# Side-chain swaps in an antibody Fv against a DUF1659 protein

A glutamate stood out in the target site, lying between a glutamine-bearing loop and a hydrophobic stretch of leucine and valines. The target was a DUF1659 domain-containing protein from Bacillales, possibly a single domain of it, and the binder was an antibody Fv.

Target sequence: MASEVMNSSQLRIEYNHGMDLDGKPIYKAKNYSNLKTTATPDDILNVSIAMAGLQQHELVVVQRNSNFDIVSE

Starting Fv: VH: EVQLQQSGAELVRAGSSVKMSCKASGYNFTYFSLNWVKQRPGQGLEWIGYIFTKSGIKKYNEKFKGKTTLTVDKSSSTAYMQLRSLTSEDSAVYFCARKQPSGYGRYFDYWGQGTTLTVSS VL: DIQMTQTTSSLSASLGDRVTISCRASQDIGNNLNWYQQKPDGTVSLLIYYTSKLASGVPSRFSGSGSGTDYSLTISNLEQEDIATYFCQQNFKGSSTFGGGTKLEIK

Modelled complex:
């Protein structure tokens, strides 16, 4: 029987940098490697909100990008 | 035409909860945050918090943390505000407003018509 | 929190008058100051953003000025439709605070 084991994780935060000439939002992302695989969604969100408070652009999206090993046994 | 249509007036008992809505039309709903503002009778405006509609990420005025829950339904372009453990202090008109994230600061460019909440004891 | 103070809570003036409404912030807000009009029916609309920029459709008799902690809204040539309550708002650093409002009445 196969299962998934998370082996690495990255935090991705998007900020709103205003609107372009066509009225569409300009989103810019910051990525942070080496997110602990044991970090909870609540921890991730709290840290992201705190980091957003240290800069002027509005927080839009918080994402976790993770890699998983497919293992048997 | 940008419109924010809020749900109708509510008369509720103290101690209960209420959920009111703000339906957006005439623009891309996920491009803007929606903000909520309280106005007690004969009084000024008080910012409650916002929800960014794309992700559901929220920020509350500390005074309203624990009292208020903000949510969105992207498929219906509707934002919701729930108030819990109602008291007479919660009797007010509640507005939703769209926040413009332009390069000239942030401002509420369109407002809903307001929802009147009356809390009876 | 940044507190916004409008020391004049109500104000009476005559048609055609020039009226100035003041707003003070508890700290420098870097011109991140907006003005809203609330009509007697309860309708709220944006008048001025970023201290001095007129919102779309707002008559040129409205103007805003100020810097740092001290800001003002001026209405030249007061008209009947200007009966309203006027609120300033700061939106610096991701929070929002309103002044207490200034109710304008016409004699």
């Amino acid at each position: 029987m196969a299962s998934e084991v998370m082996n690495s994780s990255q935090l991705r935060i998007e900020y709103n940098h205003g609107m372009d000439l066509d009225g569409k939002p300009i989103y810019k992302a910051k990525n942070y490697s080496n997110l602990k695989t044991t970090a909870t969604p609540d921890d991730i969100l709290n840290v992201s909100i705190a980091m957003a408070g240290l800069q002027q652009h509005e927080l839009v999206v918080v994402q976790r990008n993770s890699n998983f090993d497919i293992v048997s046994e | 035409e940008v419109q924010l249509q809020q749900s109708g007036a509510e008369l509720v008992r103290a101690g209960s909860s209420v959920k009111m809505s703000c339906k957006a039309s005439g623009y891309n709903f996920t491009y803007f945050s929606l903000n909520w503002v309280k106005q007690r009778p004969g009084q000024g405006l008080e910012w409650i918090g916002y929800i960014f509609t794309k992700s559901g990420i929220k920020k509350y005025n500390e005074k309203f943390k624990g009292k208020t829950t903000l949510t969105v339904d992207k498929s219906s372009s509707t934002a919701y505000m729930q108030l819990r453990s109602l008291t007479s202090e919660d009797s007010a008109v509640y507005f939703c407003a769209r926040k413009q994230p332009s390069g000239y600061g942030r401002y509420f460019d369109y407002w809903g018509q307001g929802t009147t909440l009356t809390v009876s004891s | 929190d940044i507190q916004m103070t409008q020391t004049t809570s109500s104000l009476s003036a005559s048609l055609g008058d020039r009226v100035t409404i003041s707003c003070r912030a508890s700290q420098d807000i870097g011109n991140n100051l907006n003005w809203y009009q609330q009509k007697p029916d309860g309708t709220v609309s944006l008048l001025i953003y970023y201290t001095s920029k007129l919102a779309s459709g707002v008559p040129s008799r409205f103007s805003g000025s100020g810097s740092g902690t001290d800001y003002s809204l001026t209405i030249s040539n007061l008209e009947q439709e200007d009966i309203a309550t006027y609120f300033c708002q700061q939106n610096f650093k991701g929070s929002s605070t309103f002044g207490g409002g200034t109710k304008l009445e016409i004699k």

All structures and changes in binding came from computation, not experiment. Residues were numbered sequentially along each chain, with those of the binder marked VH or VL. Each mutant was compared with the baseline, the best design up to that point. The starting Fv had no reliably modelled binding position.

## VH P101R

VH P101R, in CDR-H3, was predicted to impair binding. Neither the proline nor the arginine version settled on the target, so no contact could explain the difference. The starting design remained the baseline.

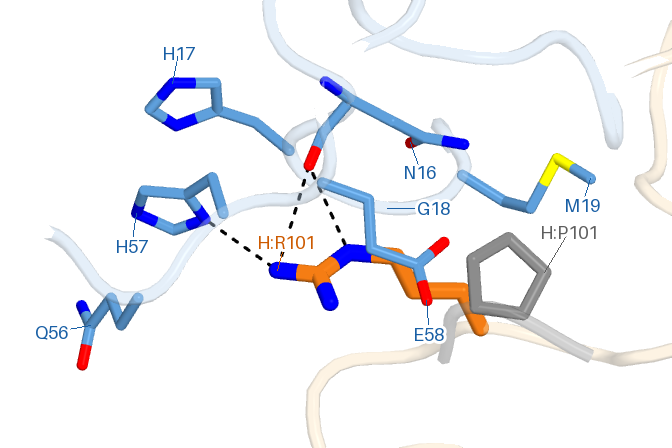
VH P101R with target N16, M19, Q56 and E58, showing the old side chain in gray, the new one in orange and target residues in blue. Only one of the repeated predictions is pictured each time, with dashes for its possible hydrogen bonds; a bond that most other predictions lack is treated as absent in the text.

## VH R106N + VL N32Y

VH R106N + VL N32Y produced a large predicted gain. The Fv now adopted a defined position, with VL Y32 of CDR-L1 resting against target Q56 and VH N106 of CDR-H3 grazing target Q56 and E58. An aromatic ring offers a broad face to a glutamine, and losing the long arginine may have eased the approach, but the two effects could not be separated. Both swaps entered the baseline.

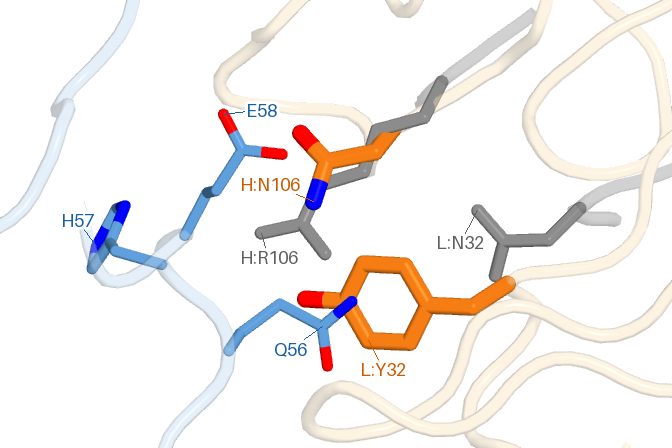
VH R106N + VL N32Y with target Q56, H57 and E58.

## VL Y32F

VL Y32F left predicted binding essentially unchanged. Phenylalanine lay against target Q56 as tyrosine had, suggesting that the ring sufficed without its hydroxyl. Tyrosine was retained.

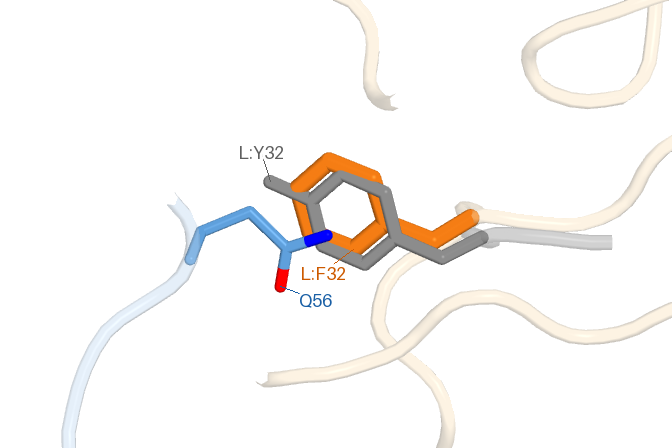
VL Y32F with target Q56.

## VH P101N

The predicted effect of VH P101N was positive. Proline had touched target N16, G18 and M19, whereas asparagine kept only N16, so the contacts did not account for the gain. A small polar residue may have suited this surface or relaxed CDR-H3. Arginine had fared poorly here, although in a different background, so simply removing proline was probably not enough. The swap was carried forward.

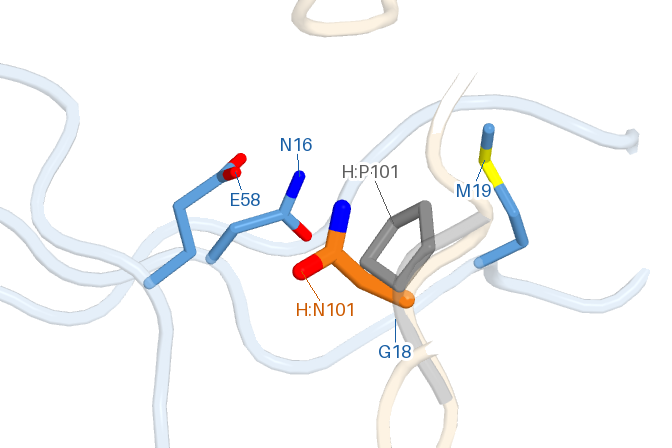
VH P101N with target N16, G18, M19 and E58.

## VH K99N + VL Y32G

VH K99N + VL Y32G was far inferior by the computed score. VH K99, in CDR-H3, had lain along target E58 and formed a salt bridge with it, while VL Y32 had covered target Q56. Neutral asparagine cannot pair charges, glycine has no side chain to pack, and the mutant no longer held a dependable position. Either swap, or both, could have been responsible, and neither was kept.

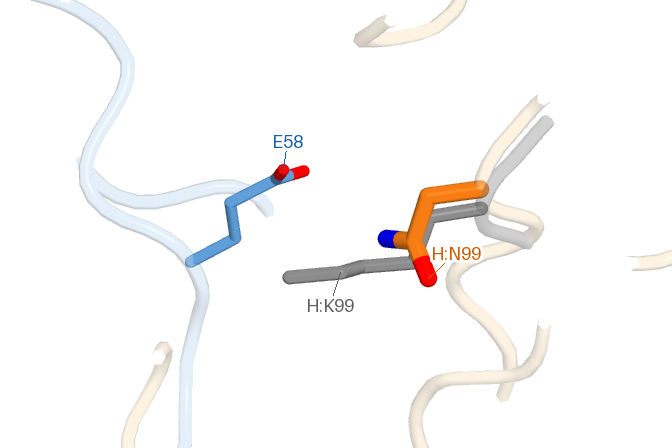
VH K99N with target E58.

## VH I57L

VH I57L was predicted to improve binding. Both side chains at this CDR-H2 position sat against the hydrophobic target strand of L59, V60, V61 and V62. With the partners unchanged, the gain may have reflected shape, since leucine branches farther from the backbone than isoleucine. Leucine joined the baseline.

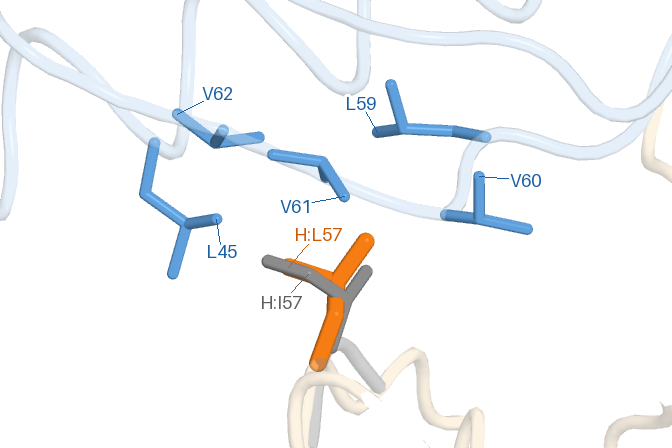
VH I57L with target L45 and L59 to V62.

## VL G94A

VL G94A, in CDR-L3, caused a large predicted loss. Glycine had only brushed target Q55, and alanine made no stable contact. Nearby, VL N91 and K93 lost their backbone hydrogen bonds to target Q56, and VL K93 left target Q55. A new hydrogen bond from VL Y32 to target Q56 did not compensate. The loop probably needed the small size or backbone freedom of glycine, which was retained.

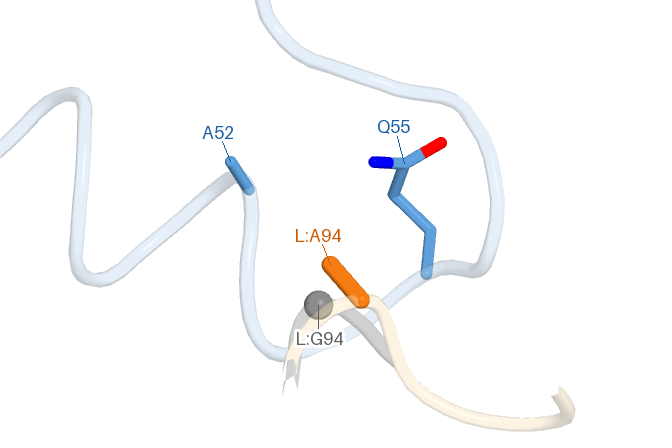
VL G94A with target A52 and Q55.

## VL K93N

For VL K93N, the predicted effect was negative. Lysine had packed against target L54 and Q55 and made a backbone hydrogen bond to Q56, but the shorter asparagine merely skimmed target G53. The VL N91 bond to target Q56 also disappeared, although VL Y32 gained one. Asparagine seemingly lacked the reach to hold CDR-L3 against the target, and the baseline stood.

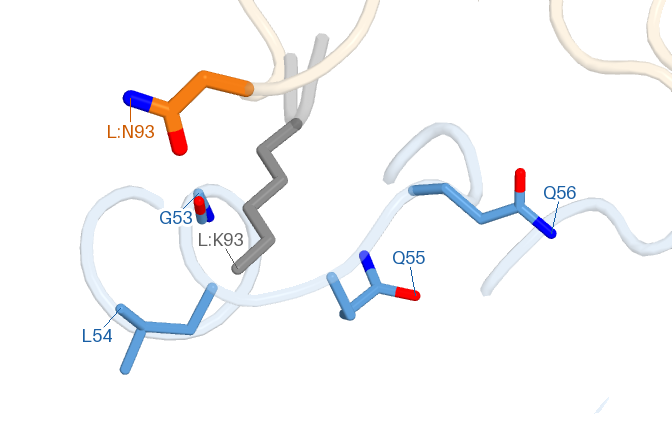
VL K93N with target G53, L54, Q55 and Q56.

## VL F92S

VL F92S was inferior by the computed score. Phenylalanine had made only marginal contact with target Q56, and serine made none that persisted. Both CDR-L3 backbone bonds to target Q56 were lost, as was VL K93 packing on target Q55. New hydrogen bonds from VH N106 to the target Q56 backbone, and from VL Y32 to the same residue, did not offset this. The ring may have served mainly to shape its own loop, and it was kept.

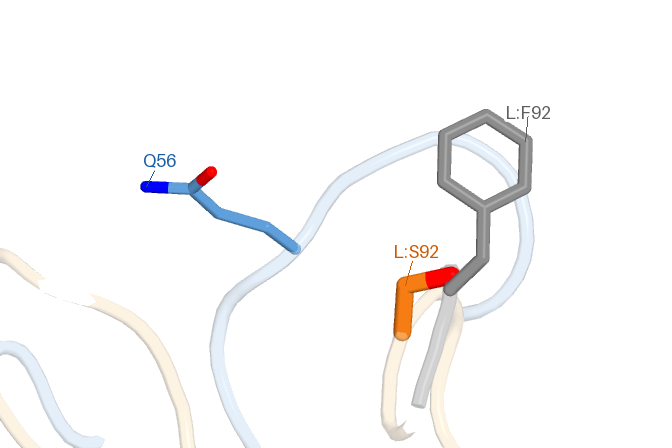
VL F92S with target Q56.

## VH S33D

VH S33D, in CDR-H1, was predicted to impair binding severely. Serine had hydrogen-bonded to target E58, whereas aspartate placed a negative charge beside that carboxylate, making repulsion the likely cause. VH Y50 gained a hydrogen bond to target E58, and VH Y31 lost contact with target M19. The swap was discarded.

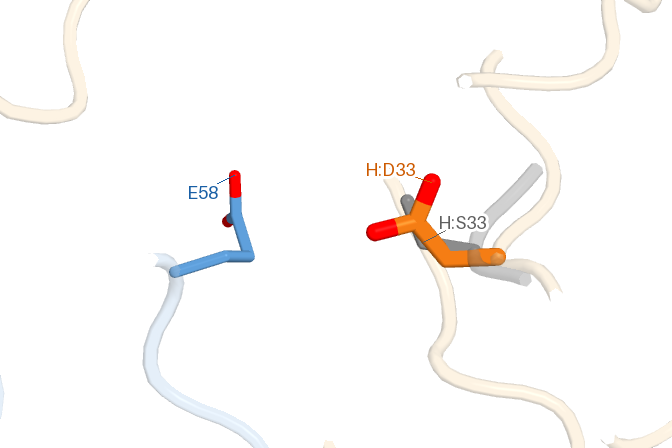
VH S33D with target E58.

## VL K93M

VL K93M had a neutral predicted effect. Methionine preserved the packing on target L54 and Q55 and the backbone bond to Q56, though VH Y31 lost contact with target M19. Together with the asparagine mutant, this suggested that the position needed a long, flexible side chain more than a charge. Lysine stayed in the baseline.

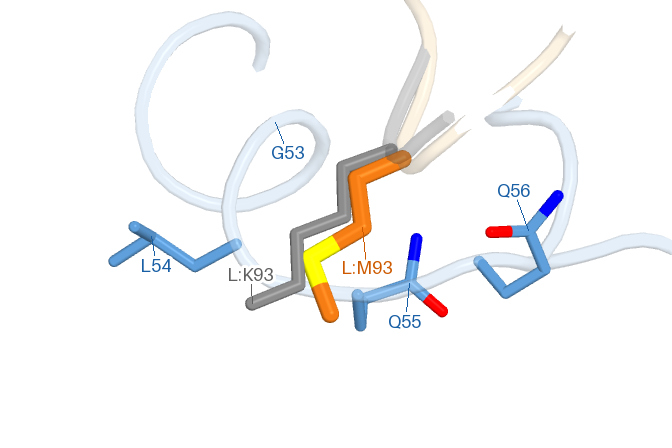
VL K93M with target G53, L54, Q55 and Q56.

## VH F52S

VH F52S, in CDR-H2, yielded a predicted gain. Phenylalanine had packed against target Y27 and V60. Serine kept the V60 contact and added a hydrogen bond to that residue's backbone. VH K54 also gained a salt bridge with target E14 and packing on target Y27 and V61, while VH Y31 parted from target M19. Removing the bulky ring probably let the loop settle closer to the target strands. The mutant became the baseline.

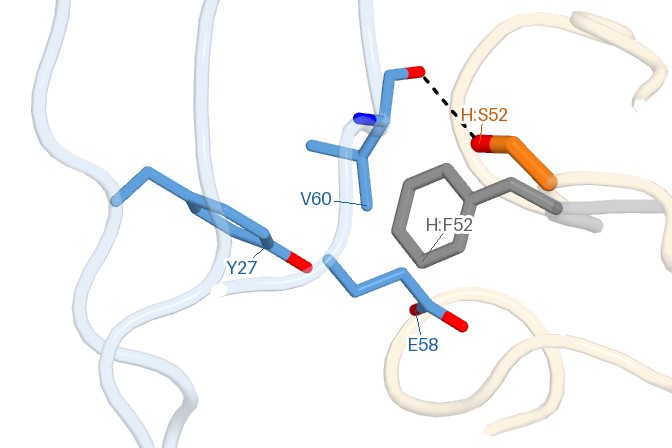
VH F52S with target Y27, E58 and V60.

## VL G94A with VH S52 present

On the updated baseline, VL G94A gave a predicted loss, smaller than before. Alanine lightly touched target A52, G53 and Q55, where glycine had grazed only Q55. Both CDR-L3 backbone bonds to target Q56 again disappeared, along with VL K93 packing on target Q55. This reinforced the inference that the loop depended on glycine, and the swap was dropped.

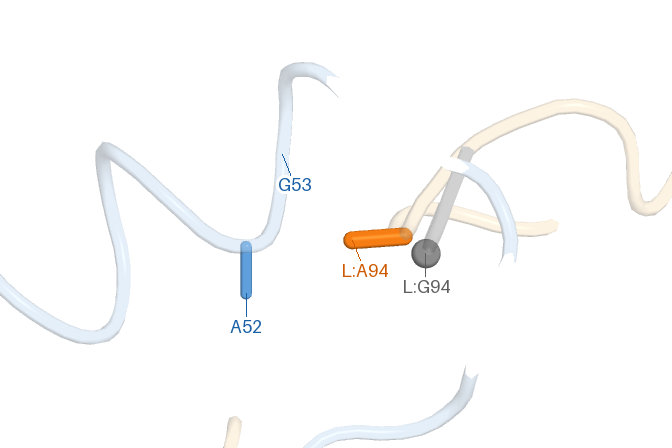
VL G94A with target A52 and G53.

## VH F32H

VH F32H made no appreciable difference to predicted binding. Both rings at this CDR-H1 position leaned on target M19, so the contact apparently tolerated a more polar aromatic residue. Phenylalanine remained.

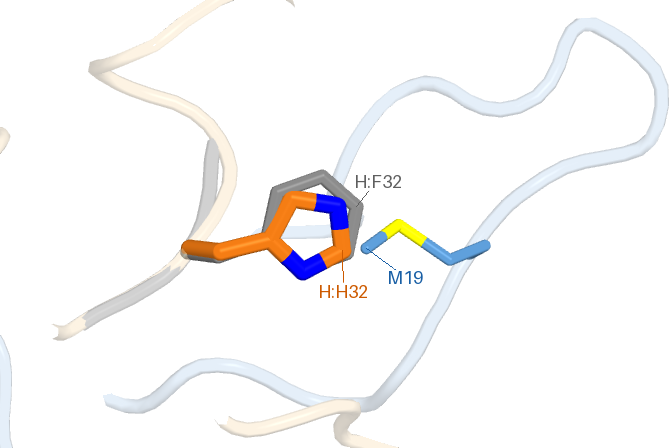
VH F32H with target M19.

## VL F92N

The predicted effect of VL F92N was negative. Asparagine touched target Q56 as lightly as phenylalanine had, yet both CDR-L3 backbone bonds to Q56 and the VL K93 packing on target Q55 were lost. Two smaller polar replacements had now disrupted the same contacts, consistent with a structural role for the ring. The baseline was unchanged.

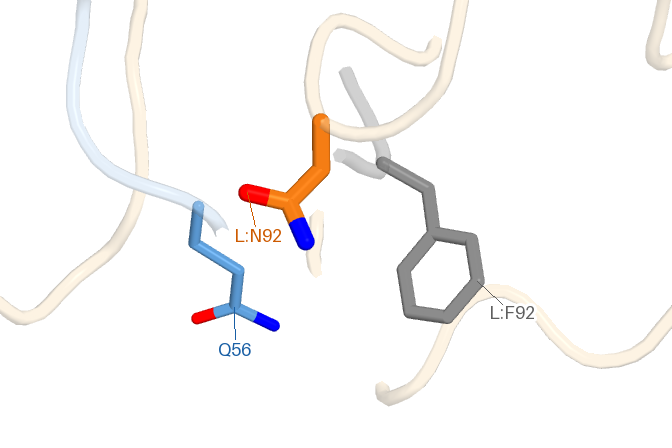
VL F92N with target Q56.

## The resulting design

The best design carried VH F52S + I57L + P101N + R106N and VL N32Y. It was predicted to bind far better than the start, with moderate confidence in the modelled interface.

Final Fv: VH: EVQLQQSGAELVRAGSSVKMSCKASGYNFTYFSLNWVKQRPGQGLEWIGYISTKSGLKKYNEKFKGKTTLTVDKSSSTAYMQLRSLTSEDSAVYFCARKQNSGYGNYFDYWGQGTTLTVSS VL: DIQMTQTTSSLSASLGDRVTISCRASQDIGNYLNWYQQKPDGTVSLLIYYTSKLASGVPSRFSGSGSGTDYSLTISNLEQEDIATYFCQQNFKGSSTFGGGTKLEIK

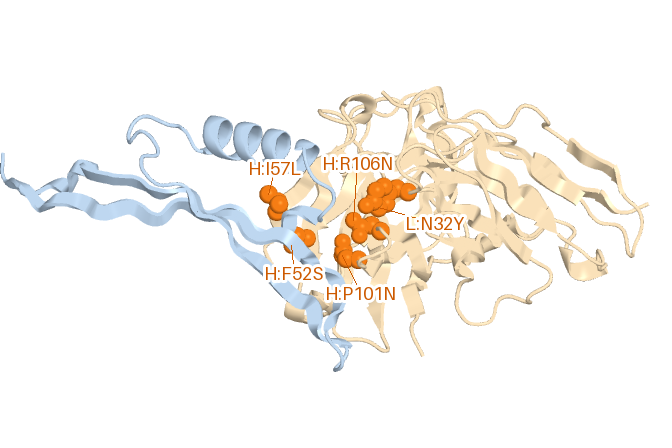
The final complex, with the target in pale blue, the binder in pale orange and side chains that differ from the start as orange spheres.

## What the target wants from a binder

Around target E58, the predictions favored hydrogen-bond donors and positive charge. In the final model, VH S33 and N101 hydrogen-bonded to it, VH K99 formed a salt bridge, and VH Y50 packed alongside.

Along target L59 to V62, they favored leucine at VH 57 for hydrophobic packing and a small hydroxyl residue at VH 52 to bond to the backbone. VH Y50 and S55 also bonded to that backbone, and VH K54 paired with target E14, though these three were never varied. Either ring tested at VH 32 served against target M19.

At target L54 to Q56, they favored an aromatic ring at VL 32 and a CDR-L3 that kept its backbone bonds to Q56, with phenylalanine at VL 92, a long side chain at VL 93 and glycine at VL 94.

The predictions argued against an acidic residue beside target E58, a bulky ring at VH 52, and swaps that disturbed CDR-L3, even at positions that scarcely met the target.